Engineer: This site on a Lactobacillaceae acylphosphatase mixes exposed aromatic rings with charged side chains and glycine-containing loops. How does an antibody cover the greasy parts while satisfying the polar groups between them?

The target sequence is: MLNYLILVSGRVQGVGFRYFTWQLAKDAGLMGTVRNLDDGRVEIVAQGPAKALRQFLFSIKAGPSPYAKVTKVQVKEQNLADFSSFEITN

The starting antibody Fv is: VH: EVQLVESGGGLVQPGGSLRLSCVASGFPIIYYQMNWVRQAPGKGLEWLSYIGQFTGKTYYADSVKGRFTISRDNAKNSMYLQMNSLRAEDTAVYYCVRKGFPAGSDNDRFDPPSWGQGTLVTVSS VL: DIVMTQSPLSLPVTPGEPASISCRSSQSVLKNGNNFLDWYLQKPGQSPQLLIYLASNRASGVPDRFSGSGSGTDFTLKISRVEAEDVGVYYCMQSLEPLTFGQGTRLEIK

Co-folded model of the target and the binder:
């Protein structure tokens, strides 16, 4: 079980990014959150098995929405947290 | 323009097999949850299976689990339903359905759910 | 599974009069501020066509005589003045979990 803070830059707001990410994470069995930041980035916290997180991260780097353009992805490992689901937050 | 076109339906005997196809155009199938839904003559709509985004996790209704297999070919932008051990109660029109992604508070694009025209499967002696 | 229950199952209506269809889910379909509840019309011989998405939003090209309301577990589709072209079977569908459908409401002109 790992926890990643993921910061996504590019044309990533207003393109359905959070909803496409939410469904992707739910299917992957991941817990955590996705939200828009005031600086135009998207923040993802994703927690789960290492293999699922690696596959999820590849999808995020490619752009989970067909309308998004991801230009940079920053990843930081965090301590495990208590999550019961994957949620969109603002 | 988003389109879904099913094919592969036909007449088959009980215990037989069929493979249904759904060819998608106007969007890349890998980004979407893709579903099979059927409707028996004079009956309502019944969800059967979906294949998820990217890695393609699969889910099945209990009524078809173990007999039907959903799959996807991203290069052909196509989805399939392999149906084995068919029964008379599997007689139905089978639809390919793309799940929609509704517009959110900061989302300026709505991808509505899309349905194909359906393909008829008849299971009869 | 989220069970969707529609009422009535048969709805004869005089043209020009209103119609109302109820849909209840066995669990809340409200998530992140969205009600994952859609309404479809299946006209005779056709595939289902989207009328209302997210409980209350009309799909493109749908006349404003169609409206949706409700939240959580209880939803209503209303037709303010039924026209002959509205004949068919109406389905509610939830999409929060694997898709499930109401039983259908057959709307007929009397």
């Amino acid at each position: 079980m790992l926890n990643y803070l993921i910061l996504v830059s590019g044309r990533v707001q207003g393109v359905g990014f959070r909803y496409f990410t939410w469904q992707l994470a739910k299917d992957a069995g991941l817990m955590g959150t996705v939200r828009n930041l005031d600086d135009g980035r998207v923040e993802i916290v994703a927690q789960g098995p290492a293999k699922a997180l690696r596959q999820f991260l590849f999808s995020i780097k490619a752009g989970p929405s067909p309308y998004a353009k991801v230009t940079k992805v920053q990843v930081k490992e965090q301590n495990l947290a208590d999550f019961s689901s994957f949620e969109i937050t603002n | 323009e988003v389109q879904l076109v099913e094919s592969g339906g036909g007449l088959v005997q009980p215990g037989g097999s069929l493979r249904l196809s759904c060819v998608a155009s106007g969007f890349p199938i890998i980004y979407y949850q893709m579903n099979w839904v059927r409707q028996a003559p004079g009956k309502g709509l019944e969800w059967l299976s979906y294949i998820g985004q990217f890695t393609g996790k699969t889910y099945y209704a209990d009524s078809v689990k173990g007999r039907f297999t959903i799959s996807r070919d991203n290069a052909k932008n196509s989805m399939y339903l392999q149906m084995n051990s068919l029964r008379a109660e599997d007689t139905a029109v089978y639809y390919c359905v793309r799940k929609g992604f509704p517009a959110g508070s900061d989302n300026d694009r709505f991808d509505p759910p899309s349905w194909g025209q359906g393909t008829l499967v008849t299971v009869s002696s | 599974d989220i069970v969707m229950t529609q009422s009535p199952l048969s709805l004869p209506v005089t043209p020009g009069e209103p119609a109302s269809i109820s849909c209840r889910s066995s669990q809340s379909v409200l998530k992140n501020g969205n009600n994952f509840l859609d309404w479809y019309l299946q006209k005779p011989g056709q595939s289902p066509q989207l009328l209302i998405y997210l409980a209350s939003n009309r799909a493109s090209g749908v006349p404003d005589r169609f409206s949706g309301s409700g939240s959580g577990t209880d939803f209503t589709l209303k037709i303010s003045r039924v026209e002959a072209e509205d004949v068919g079977v109406y389905y509610c569908m939830q999409s929060l979990e694997p898709l499930t459908f109401g039983q259908g409401t057959r709307l007929e002109i009397k």

Analyst: We can judge that variant by variant, comparing each with the parent, the best design so far. All structures and binding effects here are computed, not measured. Numbering is sequential along each chain; antibody residues carry VH or VL, and unprefixed residues belong to the target.

Engineer: What happens with VH G52K and VH K57Y in CDR-H2, plus VH S105Q in CDR-H3?

Analyst: Predicted affinity is far lower. The original CDR-H2 residues only graze D27, and VH S105 grazes R18. The variant has no reliable pose, so crowding where glycine leaves little bulk is only a guess.

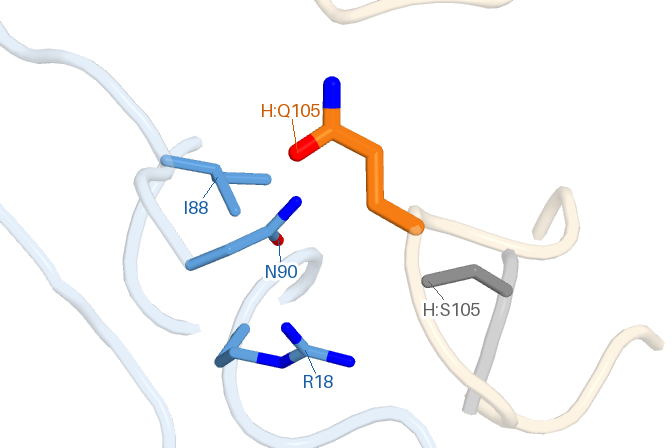
VH S105Q near target R18, I88 and N90, with the old side chain gray, the new one orange and target residues blue. Here and below, any dashes link polar atoms that lie close in one sampled model; some don't hold up in repeat predictions, and the text doesn't count them.

Engineer: How about VH Q53R with VH D111E?

Analyst: The modelled interaction gets much weaker. In the parent, VH Q53 hydrogen-bonds to the backbone of helix residues F20 and L24, while VH D111 hydrogen-bonds to Y67. Longer side chains may overshoot these partners, but no trustworthy pose emerges to show it.

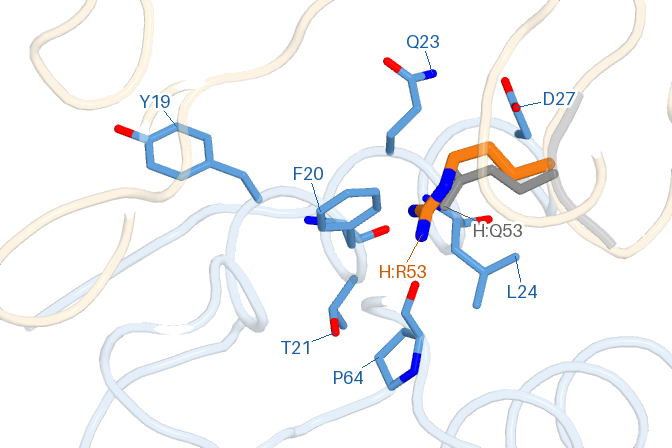
VH Q53R, laid onto the parent's pose, near target F20, Q23, L24 and D27.

Engineer: And VH Y59N with VL N34G?

Analyst: Predicted affinity is about the same. VH Y59 loses its hydrogen bond to the D27 backbone, VL N34 loses one to Y19, and the salt bridge from VL E97 to K26 disappears. These links seem dispensable, perhaps because water can replace them. The parent stays.

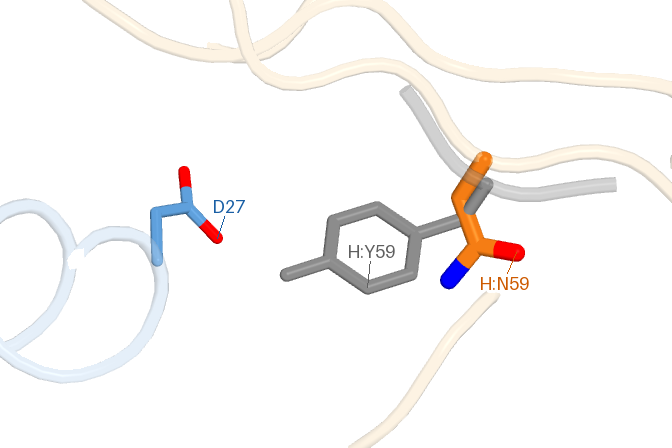
VH Y59N beside target D27.

Engineer: What do VH F54I and VH D106S do?

Analyst: They are predicted to weaken binding greatly. The VH F54 ring lies against L24, S59 and P64, whereas isoleucine reaches only P64. Serine also gives up the salt bridge from VH D106 to R18 and a hydrogen bond to N36. Either loss could matter.

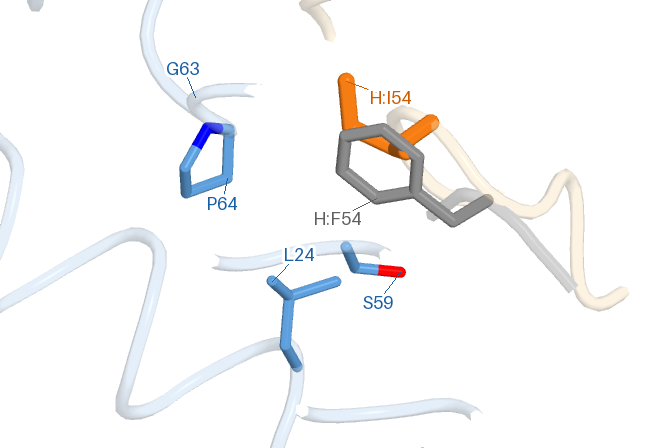
VH F54I among target L24, S59, G63 and P64.

Engineer: What about VH A103L and VH G104D in CDR-H3?

Analyst: The modelled interaction gets stronger. Alanine has no lasting contact, but leucine rests against V15, G16 and Y67, and its backbone hydrogen-bonds with those of V15 and G16. The aspartate only brushes the target, and VH D106 loses its salt bridge. Leucine's added coverage is the likelier cause, though untested alone. Both mutations enter the parent.

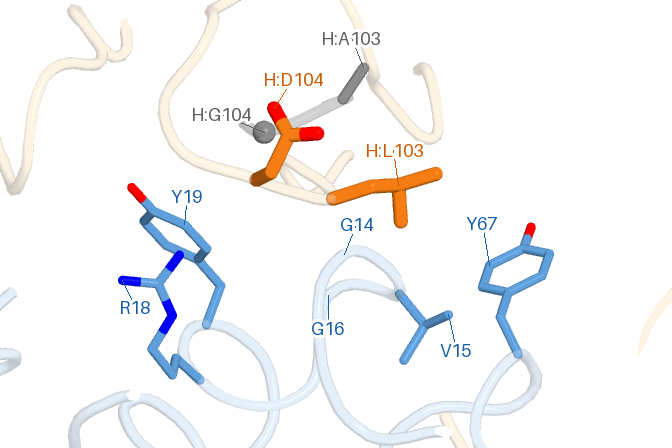
VH A103L and VH G104D near target V15, G16, R18 and Y67, with the old binder laid onto the new pose.

Engineer: On that parent, what comes of VH Y50F and VH L103V?

Analyst: Predicted affinity falls sharply. Without its hydroxyl, VH position 50 cannot hydrogen-bond to D27. The shorter valine retains V15 but loses G16, Y67 and the backbone bonds. Two plausible anchors go at once.

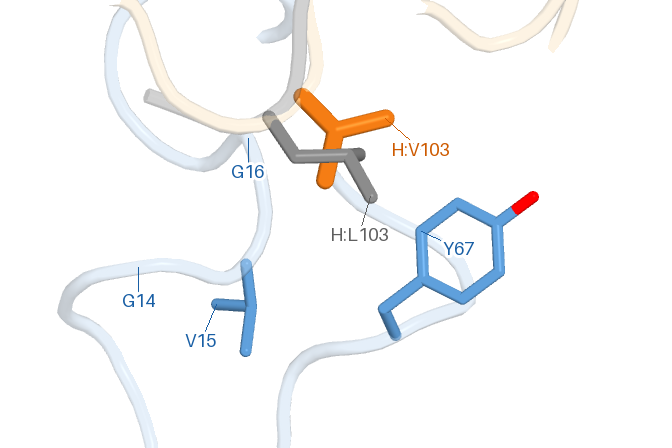
VH L103V beside target V15, G16 and Y67.

Engineer: How do VH Y32V in CDR-H1 and VL E97D in CDR-L3 fare?

Analyst: The pair is computed to be highly unfavorable. VH Y32 spans F20 and P66 and hydrogen-bonds to Y67; valine touches only F20. The aspartate preserves the salt bridge to K26, so suspicion falls mainly on the missing tyrosine.

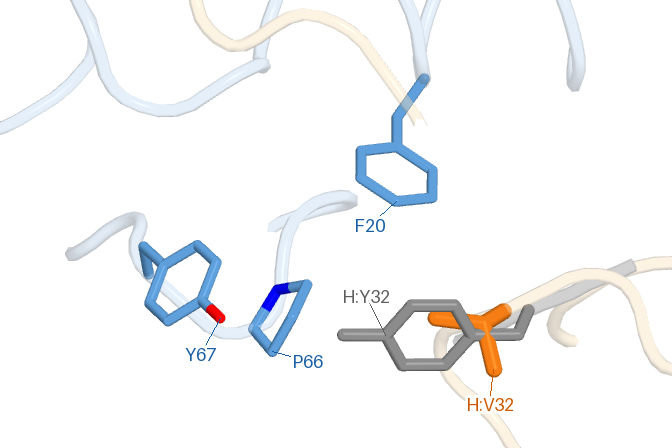
VH Y32V near target F20, P66 and Y67.

Engineer: Suppose we combine VH Q53T, VH D104M and VL F36W.

Analyst: The modelled interaction becomes far weaker. Methionine gains packing on R18, Y19 and I88, and tryptophan adds W22. But threonine loses the glutamine's bond to the F20 backbone, and VH L103 loses V15 and its G16 bond. New bulk may be displacing more useful contacts.

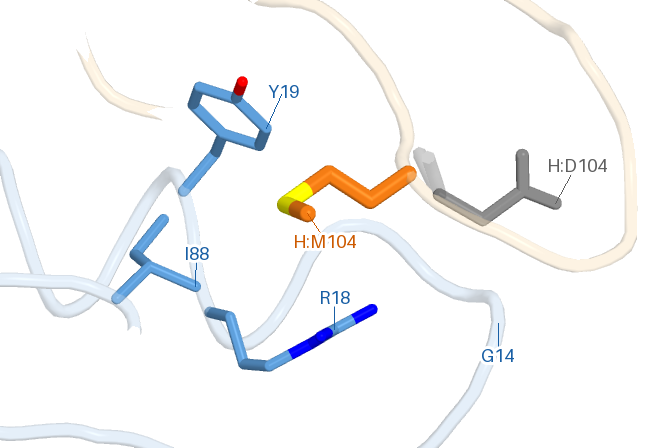
VH D104M near target G14, R18, Y19 and I88.

Engineer: What about VH T55Y with VL K31R in CDR-L1?

Analyst: This variant is predicted to strengthen binding. Tyrosine contacts Q55 as threonine does, and arginine keeps lysine's packing on W22 and salt bridge to E87. VH Q53 picks up Q23, but the contacts otherwise explain little. Arginine's flat guanidinium may suit an indole beside a carboxylate. Both mutations carry forward.

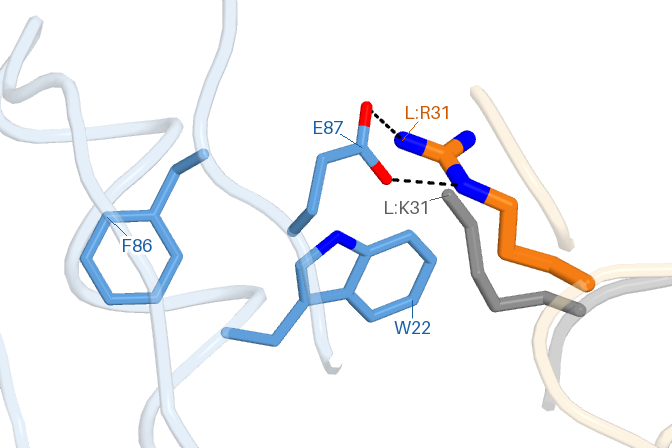
VL K31R beside target W22, F86 and E87.

Engineer: And VH P102V with VH R109F?

Analyst: Predicted affinity is much lower. Valine sits against Y19 just as proline does. Phenylalanine, however, cannot replace the hydrogen bond from VH R109 to the G14 backbone, and it finds no stable contact. That missing donor is the more evident cost.

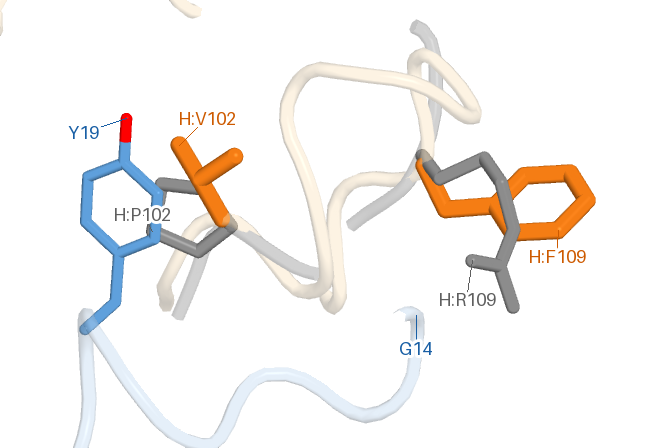
VH P102V and VH R109F near target G14 and Y19.

Engineer: What is the effect of VH F54M and VH L103G?

Analyst: The modelled interaction gets weaker. Methionine keeps all three of phenylalanine's partners, but glycine gives up G16 and Y67. VH D104 and VH S105 form new polar links to R18, which apparently do not compensate.

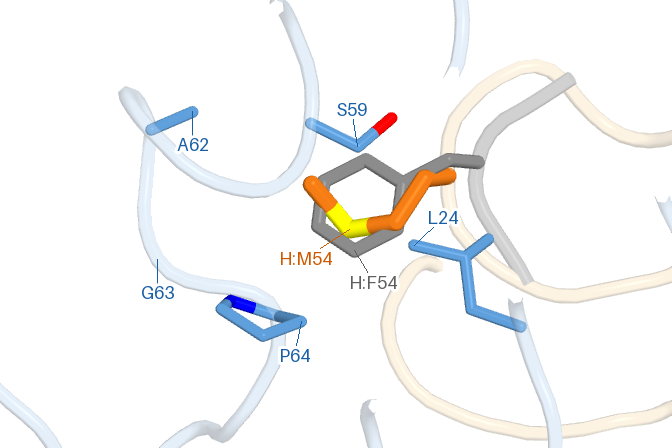
VH F54M among target L24, S59, A62 and P64.

Engineer: How about VH P102L with the reversion VL R31K?

Analyst: Together they are predicted to weaken binding substantially. Leucine still meets Y19, and lysine still meets W22 and E87, so the direct contacts offer no explanation. Elsewhere VH Q53 loses Q23 and its bond to the L24 backbone, suggesting a shift in fit.

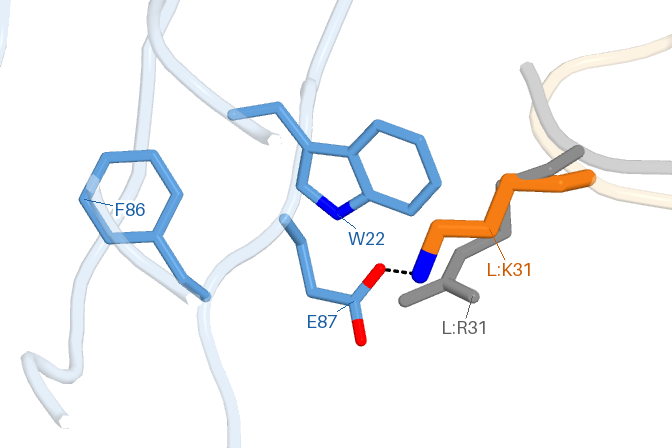
VL R31K beside target W22, F86 and E87.

Engineer: What do VH I29L, VH P102V and VL N32H give?

Analyst: Predicted affinity is higher. VL N32 touches I88 and bonds through its backbone to Y19. Histidine instead packs against W22, E87 and I88, hydrogen-bonding to E87 and the I88 backbone. A small polar ring plausibly suits this strand, though the credit cannot be separated. VH L29 stays off the target, and VH V102 keeps Y19, so that valine is tolerable here. All three join the parent.

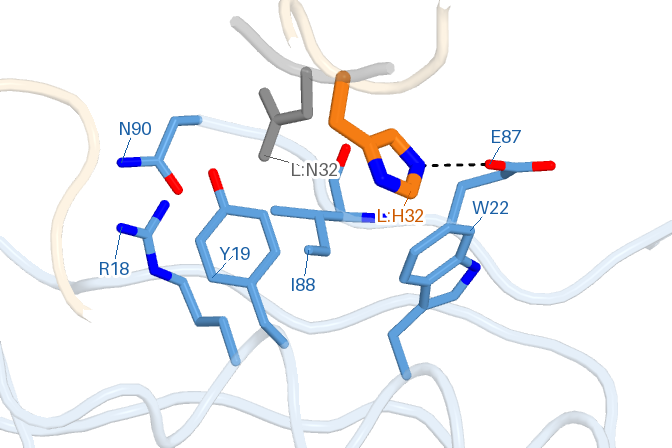
VL N32H near target Y19, W22, E87 and I88.

Engineer: What happens with VH D104Y and VL R31Y?

Analyst: They are computed to be strongly unfavorable. VL Y31 trades the E87 salt bridge for hydrogen bonds to E87 and the I88 backbone, partners VL H32 already serves in the parent. VH Y104 contacts Y19 instead of G14, while VH L103 and VH R109 lose their bonds to the target loop. As with methionine, bulk at VH position 104 may unseat CDR-H3.

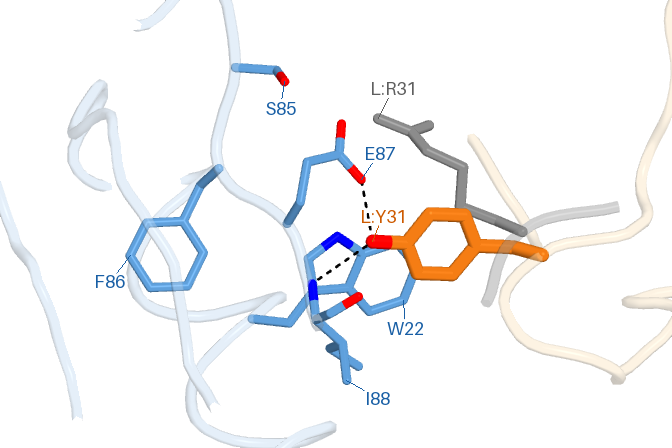
VL R31Y near target W22, E87 and I88.

Engineer: And VH Y59F with VH L103F?

Analyst: This combination is predicted to weaken binding. VH F59 packs more closely on D27 than tyrosine does. VH F103 keeps Y67 and the G16 backbone bond but loses packing on V15 and G16, and VH D111 loses its Y67 bond. A flat ring may fit this loop less well than leucine.

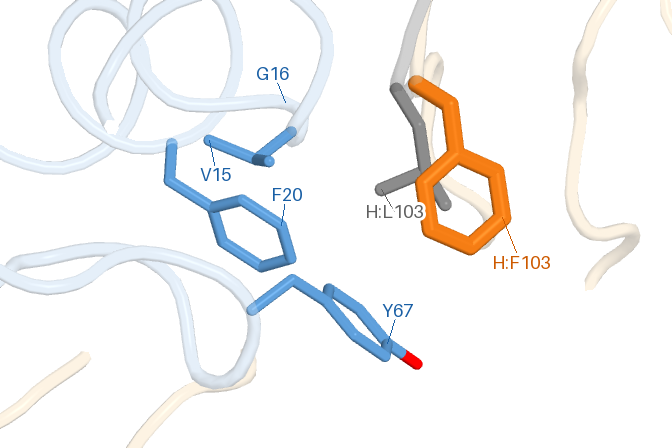
VH L103F near target V15, G16, F20 and Y67.

Engineer: What about VH Y55V and VH F101S?

Analyst: The modelled interaction is essentially unchanged. Valine still reaches Q55, while serine keeps F20 but gives up phenylalanine's contacts with Y19 and Q23. Unless the effects cancel, neither ring seems essential. The parent is retained.

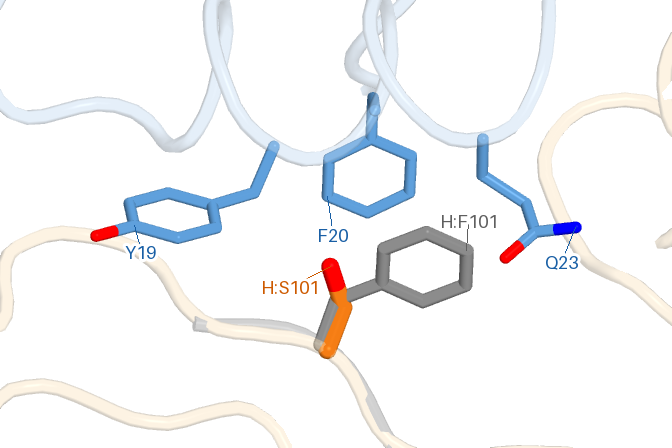
VH F101S near target Y19, F20 and Q23.

Engineer: How does VH Q53M with VH R109Q compare?

Analyst: Predicted affinity drops steeply. Methionine lies along F20, Q23 and L24 but cannot supply glutamine's hydrogen bonds to the helix backbone. VH Q109, shorter than arginine, loses the G14 bond. Packing seems a poor substitute for these polar links.

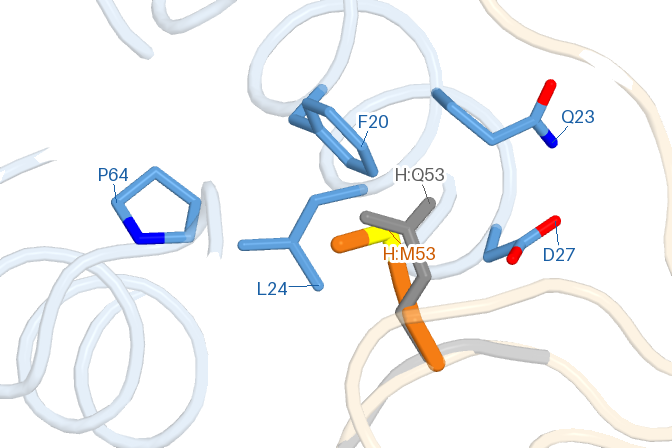
VH Q53M near target F20, Q23, L24 and P64.

Engineer: And VH Y32F with VH F101P?

Analyst: The pair is computed to be unfavorable. VH F32 keeps F20 but loses P66, and proline only skims Y19. Since serine appears tolerated at VH position 101, the cause may be proline's backbone constraint or the lost tyrosine hydroxyl, more than the missing ring.

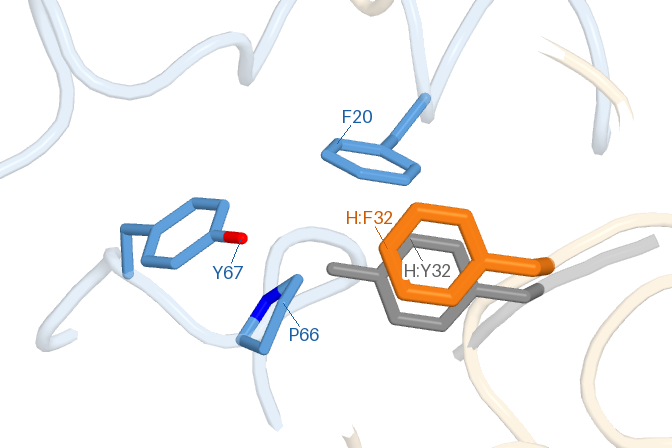
VH Y32F near target F20, P66 and Y67.

Engineer: Which design comes out best overall?

Analyst: The current parent, whose predicted affinity is far higher than the start's and whose modelled interface is confident. It carries VH I29L, T55Y, P102V, A103L and G104D, with VL K31R and N32H.

Its sequence is: VH: EVQLVESGGGLVQPGGSLRLSCVASGFPLIYYQMNWVRQAPGKGLEWLSYIGQFYGKTYYADSVKGRFTISRDNAKNSMYLQMNSLRAEDTAVYYCVRKGFVLDSDNDRFDPPSWGQGTLVTVSS VL: DIVMTQSPLSLPVTPGEPASISCRSSQSVLRHGNNFLDWYLQKPGQSPQLLIYLASNRASGVPDRFSGSGSGTDFTLKISRVEAEDVGVYYCMQSLEPLTFGQGTRLEIK

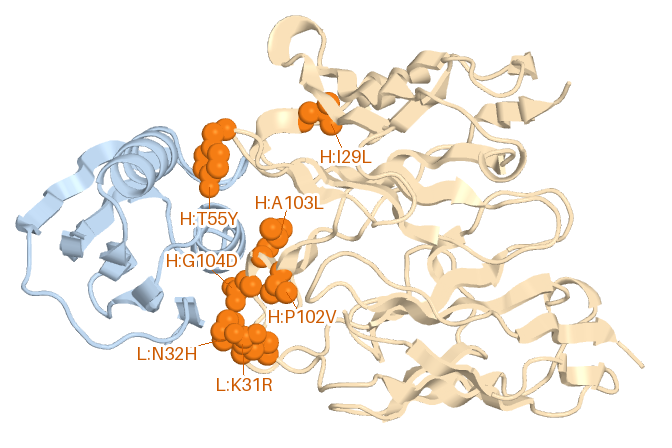
The final complex, with the target pale blue, the binder pale orange and side chains that differ from the start as orange spheres.

Engineer: So what does this target want from a binder?

Analyst: Because mutations come in groups, each preference is an inference. At the target's glycine-containing loop, the predictions favor VH L103 covering V15, G16 and Y67, a compact neighbor such as VH D104, and VH R109 donating a hydrogen bond to G14. Along the helix, they favor the amide of VH Q53 against the backbone and the hydroxyl of VH Y50 at D27. Around P64 and P66 they favor the rings of VH F54 and VH Y32. At W22, E87 and I88, they favor side chains that both pack and make polar bonds, as VL R31 and VL H32 do.

VH positions 55, 59 and 101 and VL position 34 look more forgiving, though proline at VH 101 is suspect. The predictions argue against shrinking VH L103 or making it aromatic, adding bulk at VH position 104, and trading hydrogen bonds to the target's backbone at VH Q53 or VH R109 for hydrophobic side chains.